Target, endoribonuclease YbeY from Proteocatella: MIELNYDLGEYAEDISDEIIEKIRHIISEALEIHGLSGSYEVSLSFVDDEEIREINCQYRKKDTKTDVLSFPMFTREEIDTMTNSQAQALSAAPELLGDIIISVPTAKTQAIDYNHSFTREVCFLACHSILHLLGYDHENSEETAVMQDMERQILGKAGITREHDHEGN

Starting binder, a 117-residue nanobody (VHH): QVQLAESGGGLVQPGGSLRLSCSASGGGGPLIYAGWYRQAPGKQRELVASIQEIVRGRTNYADSVKGRFTISRDNVEKRVYLEMNNLKPEDTAVYYCNARTVDGKYWGQGTQVTVSS

Predicted complex (target, then binder):
Amino acid sequence: MIELNYDLGEYAEDISDEIIEKIRHIISEALEIHGLSGSYEVSLSFVDDEEIREINCQYRKKDTKTDVLSFPMFTREEIDTMTNSQAQALSAAPELLGDIIISVPTAKTQAIDYNHSFTREVCFLACHSILHLLGYDHENSEETAVMQDMERQILGKAGITREHDHEGN
Amino acid sequence: QVQLAESGGGLVQPGGSLRLSCSASGGGGPLIYAGWYRQAPGKQRELVASIQEIVRGRTNYADSVKGRFTISRDNVEKRVYLEMNNLKPEDTAVYYCNARTVDGKYWGQGTQVTVSS
């Protein structure tokens, strides 16, 4: 079960109900693939470049904008424990996996630069971000390849494919 | 490195009120998350309430405490509060503060709450 709590900010006309449902589906597929059958919450916020720069500076000490920020609540080891746990929802509160924060202006620019639809770009960023919340990282080429394979698998199951795949073809 | 200290526990009659406080000191930057957990004798630790404020504040409550407990925090003073009203004997437990920064997850030592006539 996934509770997606989202804040469109100023972007209600950019982020359609269809986009939100695609993101919900992506997160659900990510959880299912990882055996997370409990009740979980993900926080999703859509912001501008200045707002995401300020957050990046405040929490990551990087005074620059970025396309997306992720703030996981759990390490990979903790996620693995949750998949092996028989813990039940004795508490009615969903377990917060973390925050996903997306810059809409940067996503629009990247969609153009990568020759993707805006919808597809936002979905890629969301998929990348949920994997970070599940403890994935890409500090080296092996980790990068694992994460990219997982992204392709999840997006494929969610019906989100690239219109033009120019990477590594 | 964050250090968490709880206060405000004690003995109270059923129907009474208590206010728990958790202060965060040390480095580690802003709190991403703060929560209150409790553990009764012979039971597993359970989430009571949590609060997160990166973009907008979010709170979450266990069903057993909804409408009776309120979590809040003071971002300037790095304090987290749990206002507990209409206390019941079932609320008797050790209450733990939990917080997360980009550098890690931290736990307080716990404060005893006992609800008894």
């Amino acid at each position: 079960m996934i509770e997606l709590n989202y804040d469109l900010g100023e972007y209600a006309e950019d982020i359609s109900d269809e986009i939100i449902e695609k993101i919900r589906h992506i997160i659900s597929e990510a959880l299912e693939i990882h055996g997370l059958s409990g009740s979980y919450e993900v926080s999703l916020s859509f912001v501008d470049d200045e707002e995401i720069r300020e957050i990046n500076c405040q929490y990551r000490k990087k005074d620059t904008k970025t396309d997306v920020l992720s703030f996981p609540m759990f390490t990979r080891e903790e996620i693995d424990t949750m998949t092996n746990s028989q813990a039940q929802a004795l508490s009615a509160a969903p377990e917060l996996l973390g925050d996903i924060i997306i810059s809409v202006p940067t996503a629009k620019t990247q969609a153009i630069d990568y020759n993707h639809s805006f919808t597809r770009e936002v979905c890629f960023l969301a998929c990348h971000s949920i994997l970070h919340l599940l403890g994935y990282d890409h500090e080296n080429s092996e980790e990068t390849a694992v994460m990219q394979d997982m992204e392709r698998q999840i997006l494929g199951k969610a019906g989100i494919t690239r219109e033009h795949d120019h990477e590594g073809n | 490195q964050v250090q968490l200290a709880e206060s405000g526990g004690g003995l109270v009659q059923p129907g009474g009120s208590l206010r728990l406080s958790c202060s965060a000191s040390g480095g580690g930057g802003p709190l991403i998350y703060a929560g209150w957990y409790r553990q009764a004798p012979g039971k597993q630790r359970e989430l009571v309430a949590s609060i997160q404020e990166i973009v907008r504040g979010r709170t979450n409550y266990a069903d057993s405490v909804k409408g009776r407990f309120t979590i809040s925090r003071d971002n300037v003073e790095k304090r987290v509060y749990l206002e507990m009203n209409n206390l019941k004997p079932e609320d008797t437990a050790v209450y733990y503060c939990n917080a997360r920064t980009v550098d890690g997850k931290y736990w307080g030592q716990g404060t005893q709450v006992t609800v008894s006539s």

Residues are numbered sequentially along each chain, not by an antibody scheme. The site on the target combines helical residues (including I55, Q58, Y59 and E78), strand residues (including D7, S43, S45, F71, P72, D99 and I101) and the loop residues M73 and L96. At the start, the binder's CDR1 lies against Q58, Y59, F71 and M73, its CDR2 covers much of the strand surface, and its CDR3 reaches from Y59 to E78.

All structures and outcomes here come from computer prediction, not from measurement. Each step mutates the reference, meaning the best design so far, and is compared with it.

## Step 1: R100→F

The binder's R100, in CDR3, hydrogen-bonds to the backbone of target P72 and rests against M73. For predicted binding, R100→F is neutral, and the reference is unchanged. F100 lies against both P72 and M73, so nonpolar contact may make up for the lost hydrogen bond.

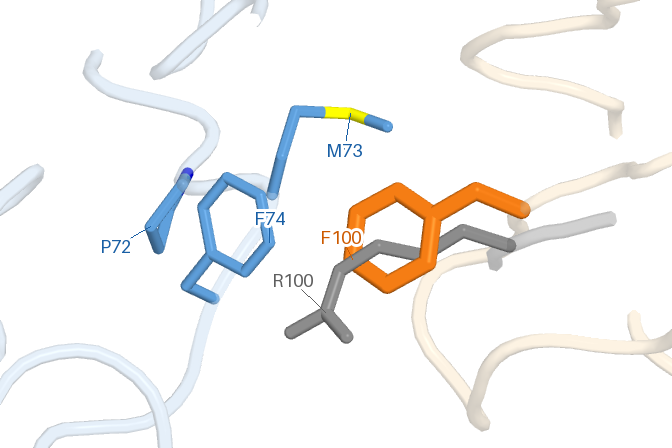
R100→F beside target P72, M73 and F74, with the old side chain in gray, the new one in orange and target residues in blue. The close-ups each come from a single predicted structure, whose polar contacts are dashed; a bond that most other predictions lack is treated as absent in the text.

## Step 2: R56→N

In CDR2, R56 leans on target D7 and forms a salt bridge with it. If we introduce R56→N, we see steady predicted binding, so R56 stays. N56 hydrogen-bonds to D7, which suggests that a neutral polar partner serves this aspartate about as well as a charged one.

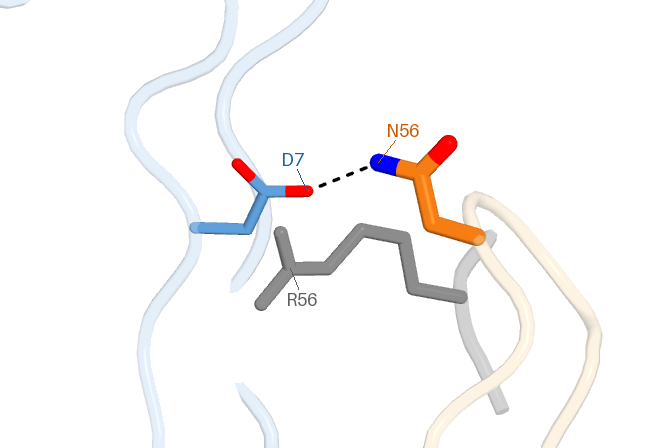
R56→N with target D7.

## Step 3: Q52→R and R100→K

Q52, in CDR2, touches target L96 and hydrogen-bonds to D99, while R100 meets P72 and M73. Once the double variant is adopted, the binder is predicted to bind more tightly, and it becomes the reference.

R52 keeps the L96 contact and forms a salt bridge with D99. K100 stays on M73 without the bond to P72, and the binder's R58 loses its hydrogen bond to target S43. The new charge pair is a plausible contributor, but neither mutation is tested alone.

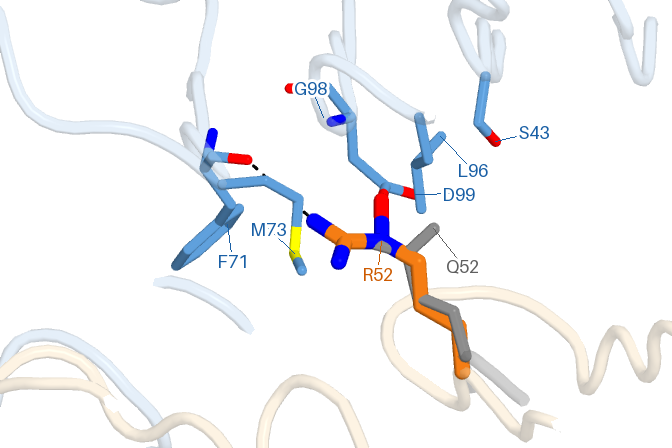
Q52→R among target residues including L96 and D99.

## Step 4: R52→L

R52 now touches target L96 and pairs with D99. When introduced into this binder, R52→L has no clear effect on predicted binding, and the reference keeps R52. L52 sits against L96 and D99, while the binder's Y33 reaches L96 and its L31 backbone bonds to Y59. The salt bridge therefore looks replaceable by other contacts.

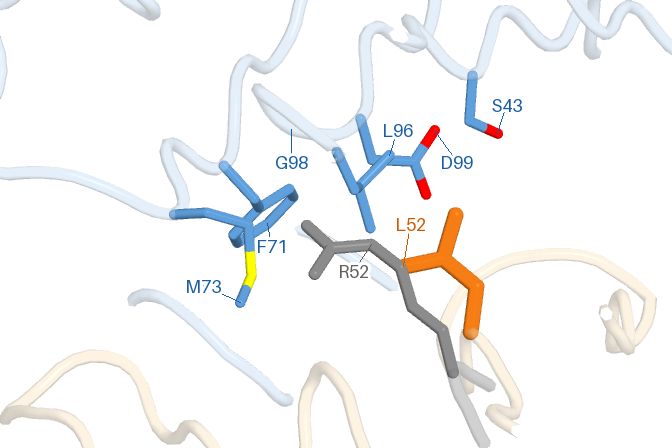
R52→L among target residues including L96 and D99.

## Step 5: K105→L

K105, in CDR3, forms a salt bridge with target E78 and a hydrogen bond to the M73 backbone. With K105→L, the binder is predicted to be looser than the reference, so K105 stays. L105 only rests against M73, and the binder's R56 loses a salt bridge with target E51. Leucine cannot replace either bond made by the lysine's amino group, which probably explains the decline.

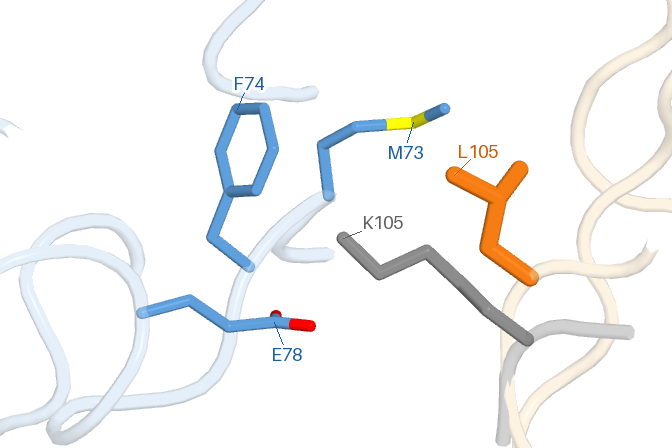
K105→L with target M73, F74 and E78.

## Step 6: I54→F and R58→T

In CDR2, I54 contacts target Y59, F71 and D99, while R58 only grazes N5. For predicted binding, the pair is detrimental, and both mutations are dropped.

F54 reaches further, adding I55 and I101, but the neighbouring V55 loses its own contact with I101. T58 has no lasting contact. The ring may crowd this hydrophobic patch, although its effect cannot be separated from the removal of the arginine.

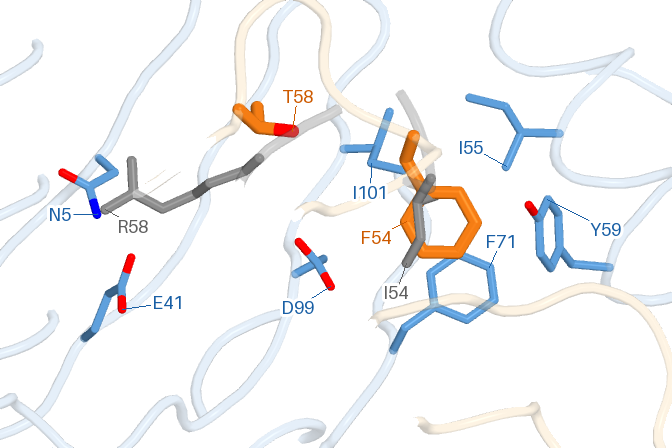
I54→F and R58→T with target residues including N5, I55, Y59, F71 and I101.

## Step 7: V55→K and K105→G

The binder's V55 sits against target S45, V47 and I101, and K105 bonds to M73 and E78. If we introduce both mutations, we see looser predicted binding, and the reference stands.

The binder shifts position. K55 forms salt bridges with D7 and E51 but leaves I101, R56 loses E51, and G105 makes no stable contact. Losing K105 fits the decline in step 5, so this result says little about K55 itself.

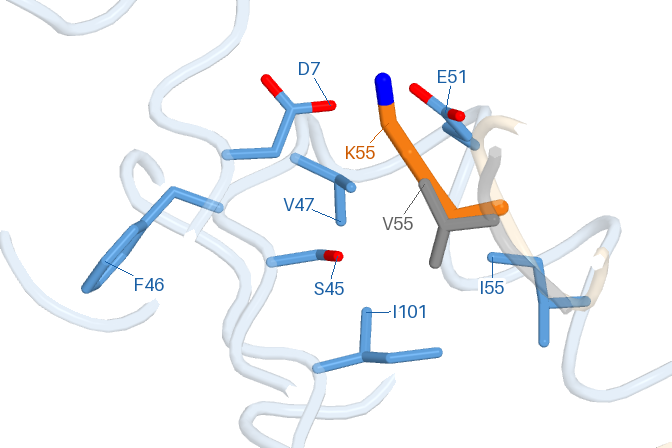
V55→K with target residues including D7, S45, V47, E51 and I101.

## Step 8: I32→Y

I32, in CDR1, lies against target Y59. Once I32→Y is in place, the binder is predicted to bind as before, so I32 is retained. Y32 touches Y59 and F71 and hydrogen-bonds to the P72 backbone. Those gains may be offset nearby, as the binder's I54 loses Y59 and R56 loses its bridge to E51.

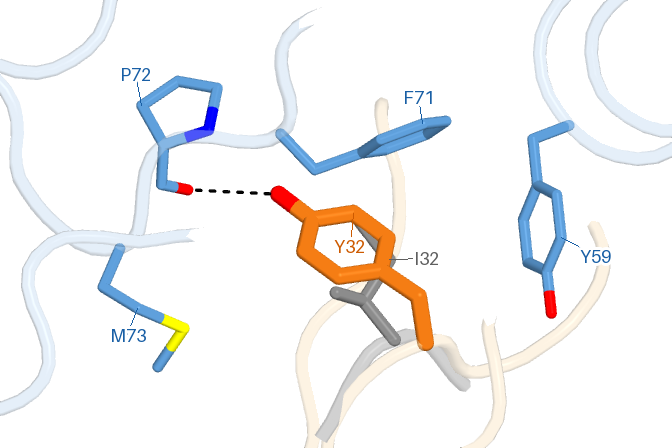
I32→Y with target Y59, F71, P72 and M73.

## Step 9: P30→S and I32→S

In CDR1, P30 rests on target Q58 and Y59, and I32 also meets Y59. When introduced together, the serines severely impair predicted binding and are discarded.

Both still touch the same residues, and S30 even adds a hydrogen bond to Q58, so the contacts alone do not explain the drop. Serine may offer too little nonpolar surface to the Y59 ring, or the loop may miss the rigidity of proline.

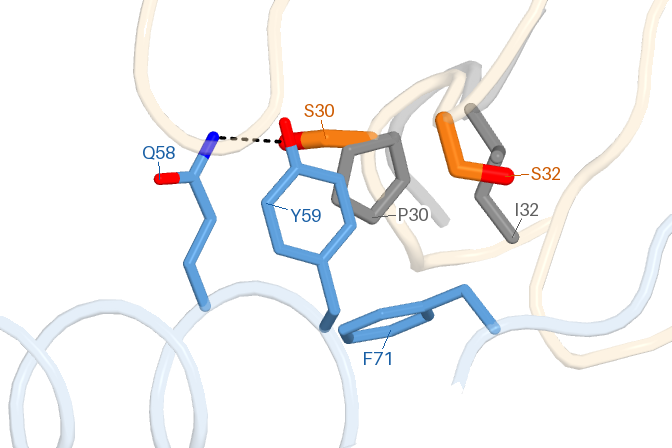
P30→S and I32→S with target Q58, Y59 and F71.

## Step 10: G29→D

G29, in CDR1, has no persistent contact with the target. The G29→D variant is predicted to be on par with the reference and is not kept. D29 forms a salt bridge with target K61. Such a pair at the rim of a site probably gains little, since water already solvates both charges well.

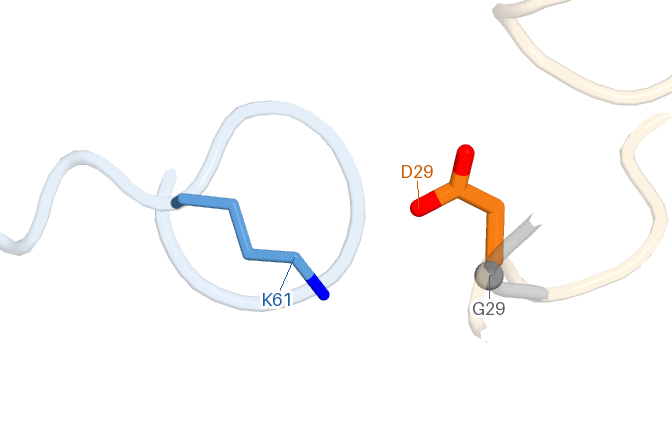
G29→D with target K61.

## Step 11: E53→G

E53, in CDR2, is linked to target Y59 by a backbone hydrogen bond. For predicted binding, E53→G is beneficial, and the variant becomes the reference.

G53 only brushes S43 and D99, but the binder settles into a different position. Its P30 gains F71, I32 moves from Y59 to M73, R52 trades L96 for E41, and Y33 leaves M73. Glycine may let the loop fit more closely, and removing a negative charge near target D99 may also help.

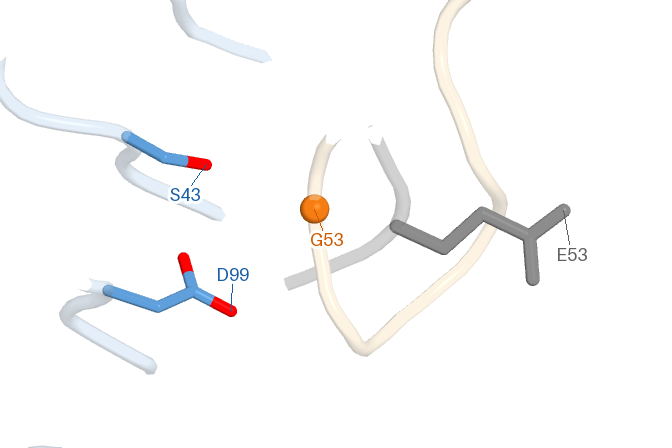
E53→G with target S43 and D99, the old binder laid onto the new pose.

## Step 12: I32→Y and V102→I

I32 now nestles among target F71, M73, L96 and G98, and V102 in CDR3 touches F71. If we introduce both larger residues, we see much looser predicted binding, so neither is kept.

Y32 bonds to the P72 backbone but loses L96, and I102 leaves F71, only skimming P72 and M73. The binder's I54 also loses I101, and R58 loses contacts with N5 and Y6. Tyrosine is tolerated in step 8, but the shifted binder may lack room for it, for I102, or for both together.

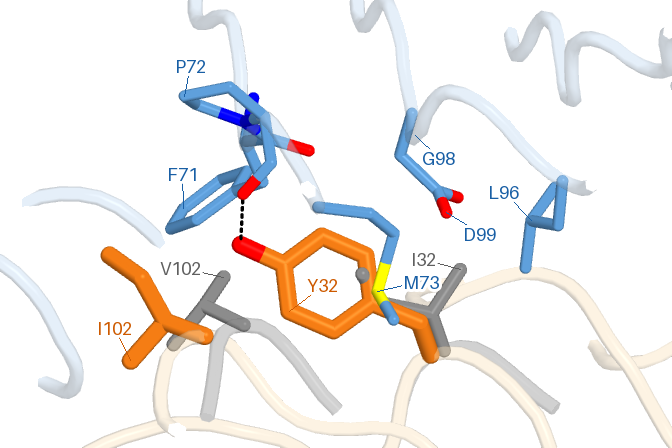
I32→Y and V102→I with target residues including F71, P72, M73 and L96.

## Step 13: G28→N and T101→R

G28 in CDR1 is in marginal contact with target Y59, as is T101 in CDR3 with M73. Once both are mutated, the binder is predicted to bind more loosely, and the reference is unchanged.

N28 has no lasting contact, and R101 still only grazes M73. Elsewhere, the binder's V55 trades I55 for S45, and R58 loses contacts with N5 and Y6. Any effect is probably indirect, perhaps through loop shape.

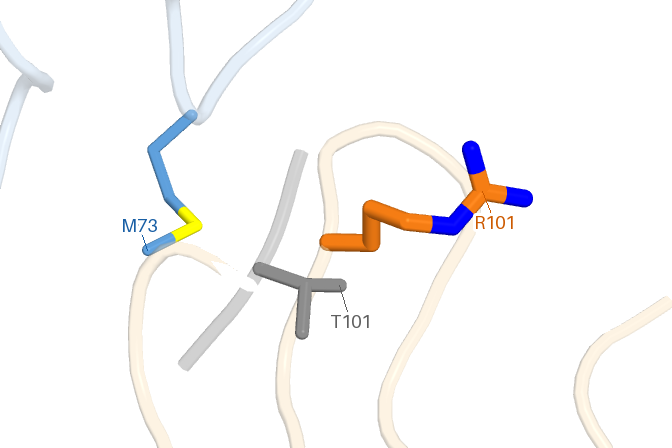
T101→R with target M73.

## Step 14: G28→A and I54→V

G28 sits at the edge of target Y59. I54 touches I55, F71, D99 and I101, with a backbone hydrogen bond to D99. When introduced into this binder, the two mutations greatly impair predicted binding and are dropped.

A28 makes no stable contact. V54 keeps the backbone bond but no longer reaches target I55, which the binder's V55 also leaves. Valine may underfill the patch, though the loss of glycine at 28, shared with step 13, could matter too.

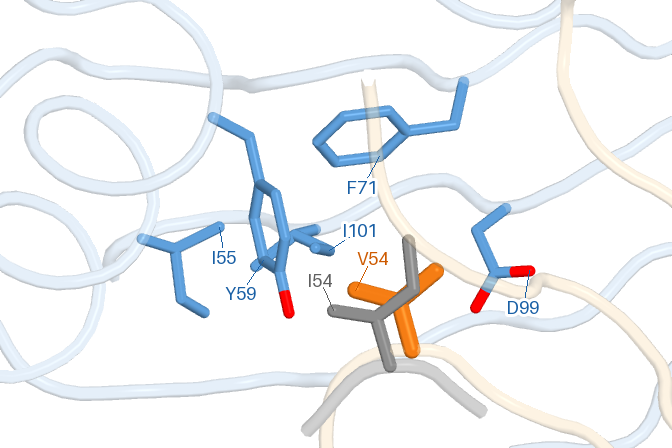
I54→V with target I55, Y59, F71, D99 and I101.

## Step 15: L31→F

L31, in CDR1, has no regular contact with the target. With L31→F, the binder is predicted to be tighter than the reference, and the variant takes its place.

The binder shifts again, and the F31 backbone hydrogen-bonds to Y59. P30 returns to Q58, I32 to Y59 and Y33 to M73, giving up some contacts gained in step 11. The new ring itself makes no contact, so it may act by shaping CDR1.

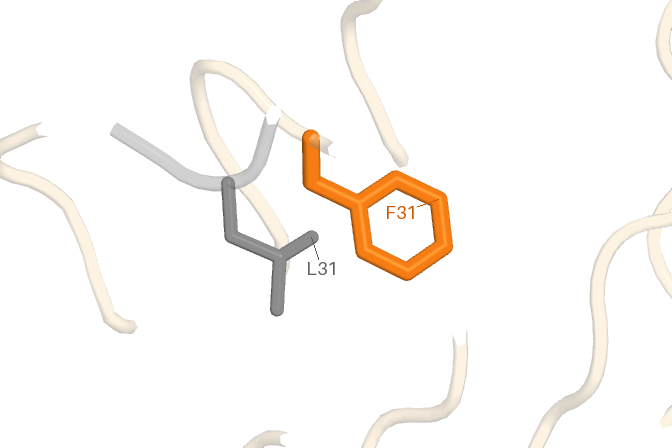
L31→F, with no target residue close enough to be drawn.

## Step 16: Y33→K and V102→I

The binder's Y33 rests against target M73, and V102 against Y59 and F71. For predicted binding, this pair is neutral and is not carried forward. K33 and I102 keep the same partners, with the lysine's carbon chain presumably standing in for the ring. In this arrangement there appears to be room for I102, so its presence in step 12 does not rule it out in general.

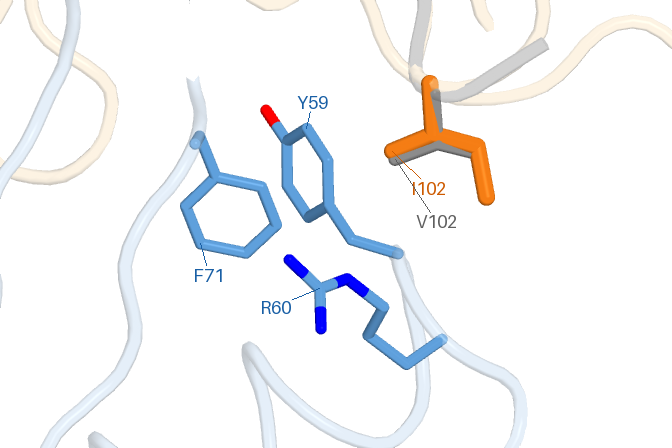
V102→I with target Y59, R60 and F71.

## Step 17: Y33→M

Y33 again starts against target M73. If we introduce Y33→M, we see steady predicted binding, and Y33 stays. M33 keeps that contact. Together with step 16, this suggests that a long side chain is enough here and an aromatic ring is optional.

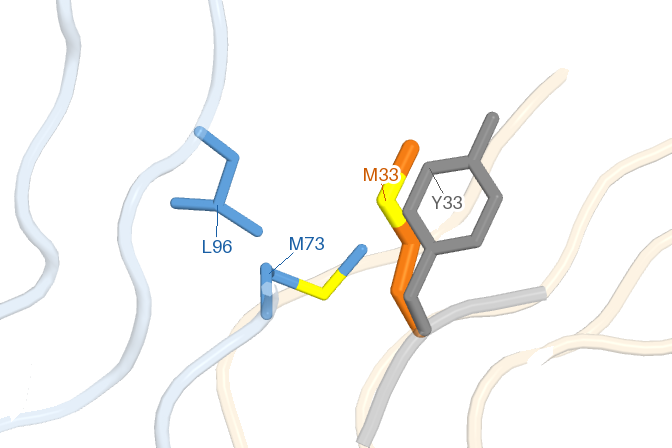
Y33→M with target M73 and L96.

## Step 18: I54→L

I54 contacts target I55, Y59, F71, D99 and I101, and its backbone bonds to D99. Once I54→L is in place, the binder is predicted to bind more loosely, so I54 remains.

L54 keeps everything except the I55 contact. Leucine has the same volume as isoleucine but branches further out, so shape seems to matter here. That also fits the declines with phenylalanine and valine, although both come with a second mutation.

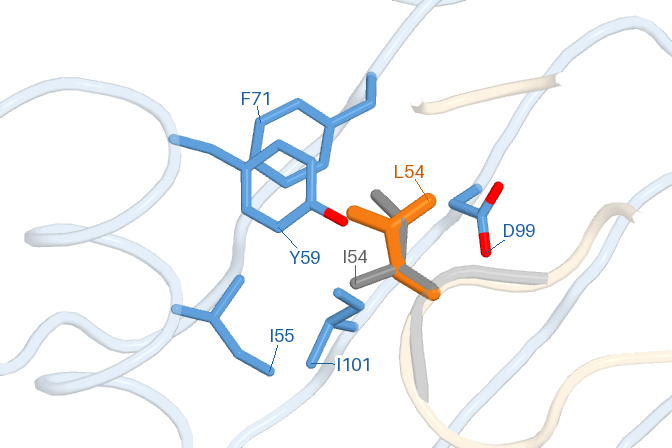
I54→L with target I55, Y59, F71, D99 and I101.

## The resulting design

The best design overall comes from step 15 and carries L31→F, Q52→R, E53→G and R100→K. It is predicted to bind far better than the starting binder, with a confidently modelled interface.

Final sequence: QVQLAESGGGLVQPGGSLRLSCSASGGGGPFIYAGWYRQAPGKQRELVASIRGIVRGRTNYADSVKGRFTISRDNVEKRVYLEMNNLKPEDTAVYYCNAKTVDGKYWGQGTQVTVSS

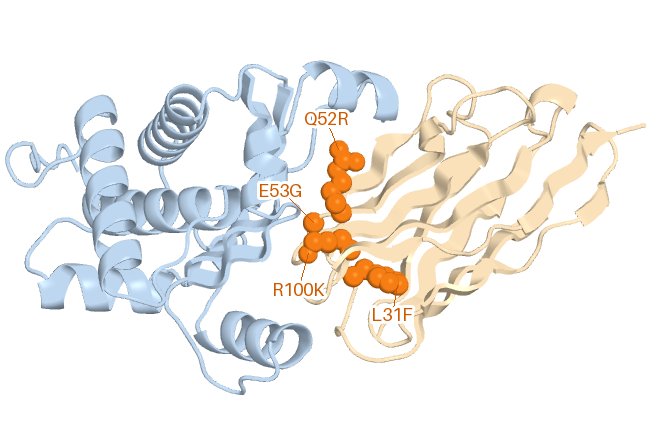
The final complex, with the target in pale blue, the binder in pale orange and side chains that differ from the start as orange spheres.

## What the target wants

The predictions favor nonpolar cover for the target's I55, Y59, F71 and I101. Isoleucine is preferred at binder position 54, with V55 beside it and P30, I32 and V102 around Y59. Phenylalanine at 31 and glycine at 53 are also favored, apparently for how they seat the loops.

Around this patch, the predictions favor lysine at 105, bonded to target E78 and the M73 backbone. In the final model, R52 and R58 pair with E41, R56 pairs with D7, and K100 bonds to the P72 backbone. Positions 33, 52, 56 and 100 each tolerate a quite different side chain in the designs where this is tested.

The predictions argue against replacing I54 or K105, putting serine at both 30 and 32, or enlarging 32 and 102 together. Both variants that replace G28 also fare worse, though neither isolates it. An added salt bridge or hydrogen bond is not enough by itself to improve predicted binding.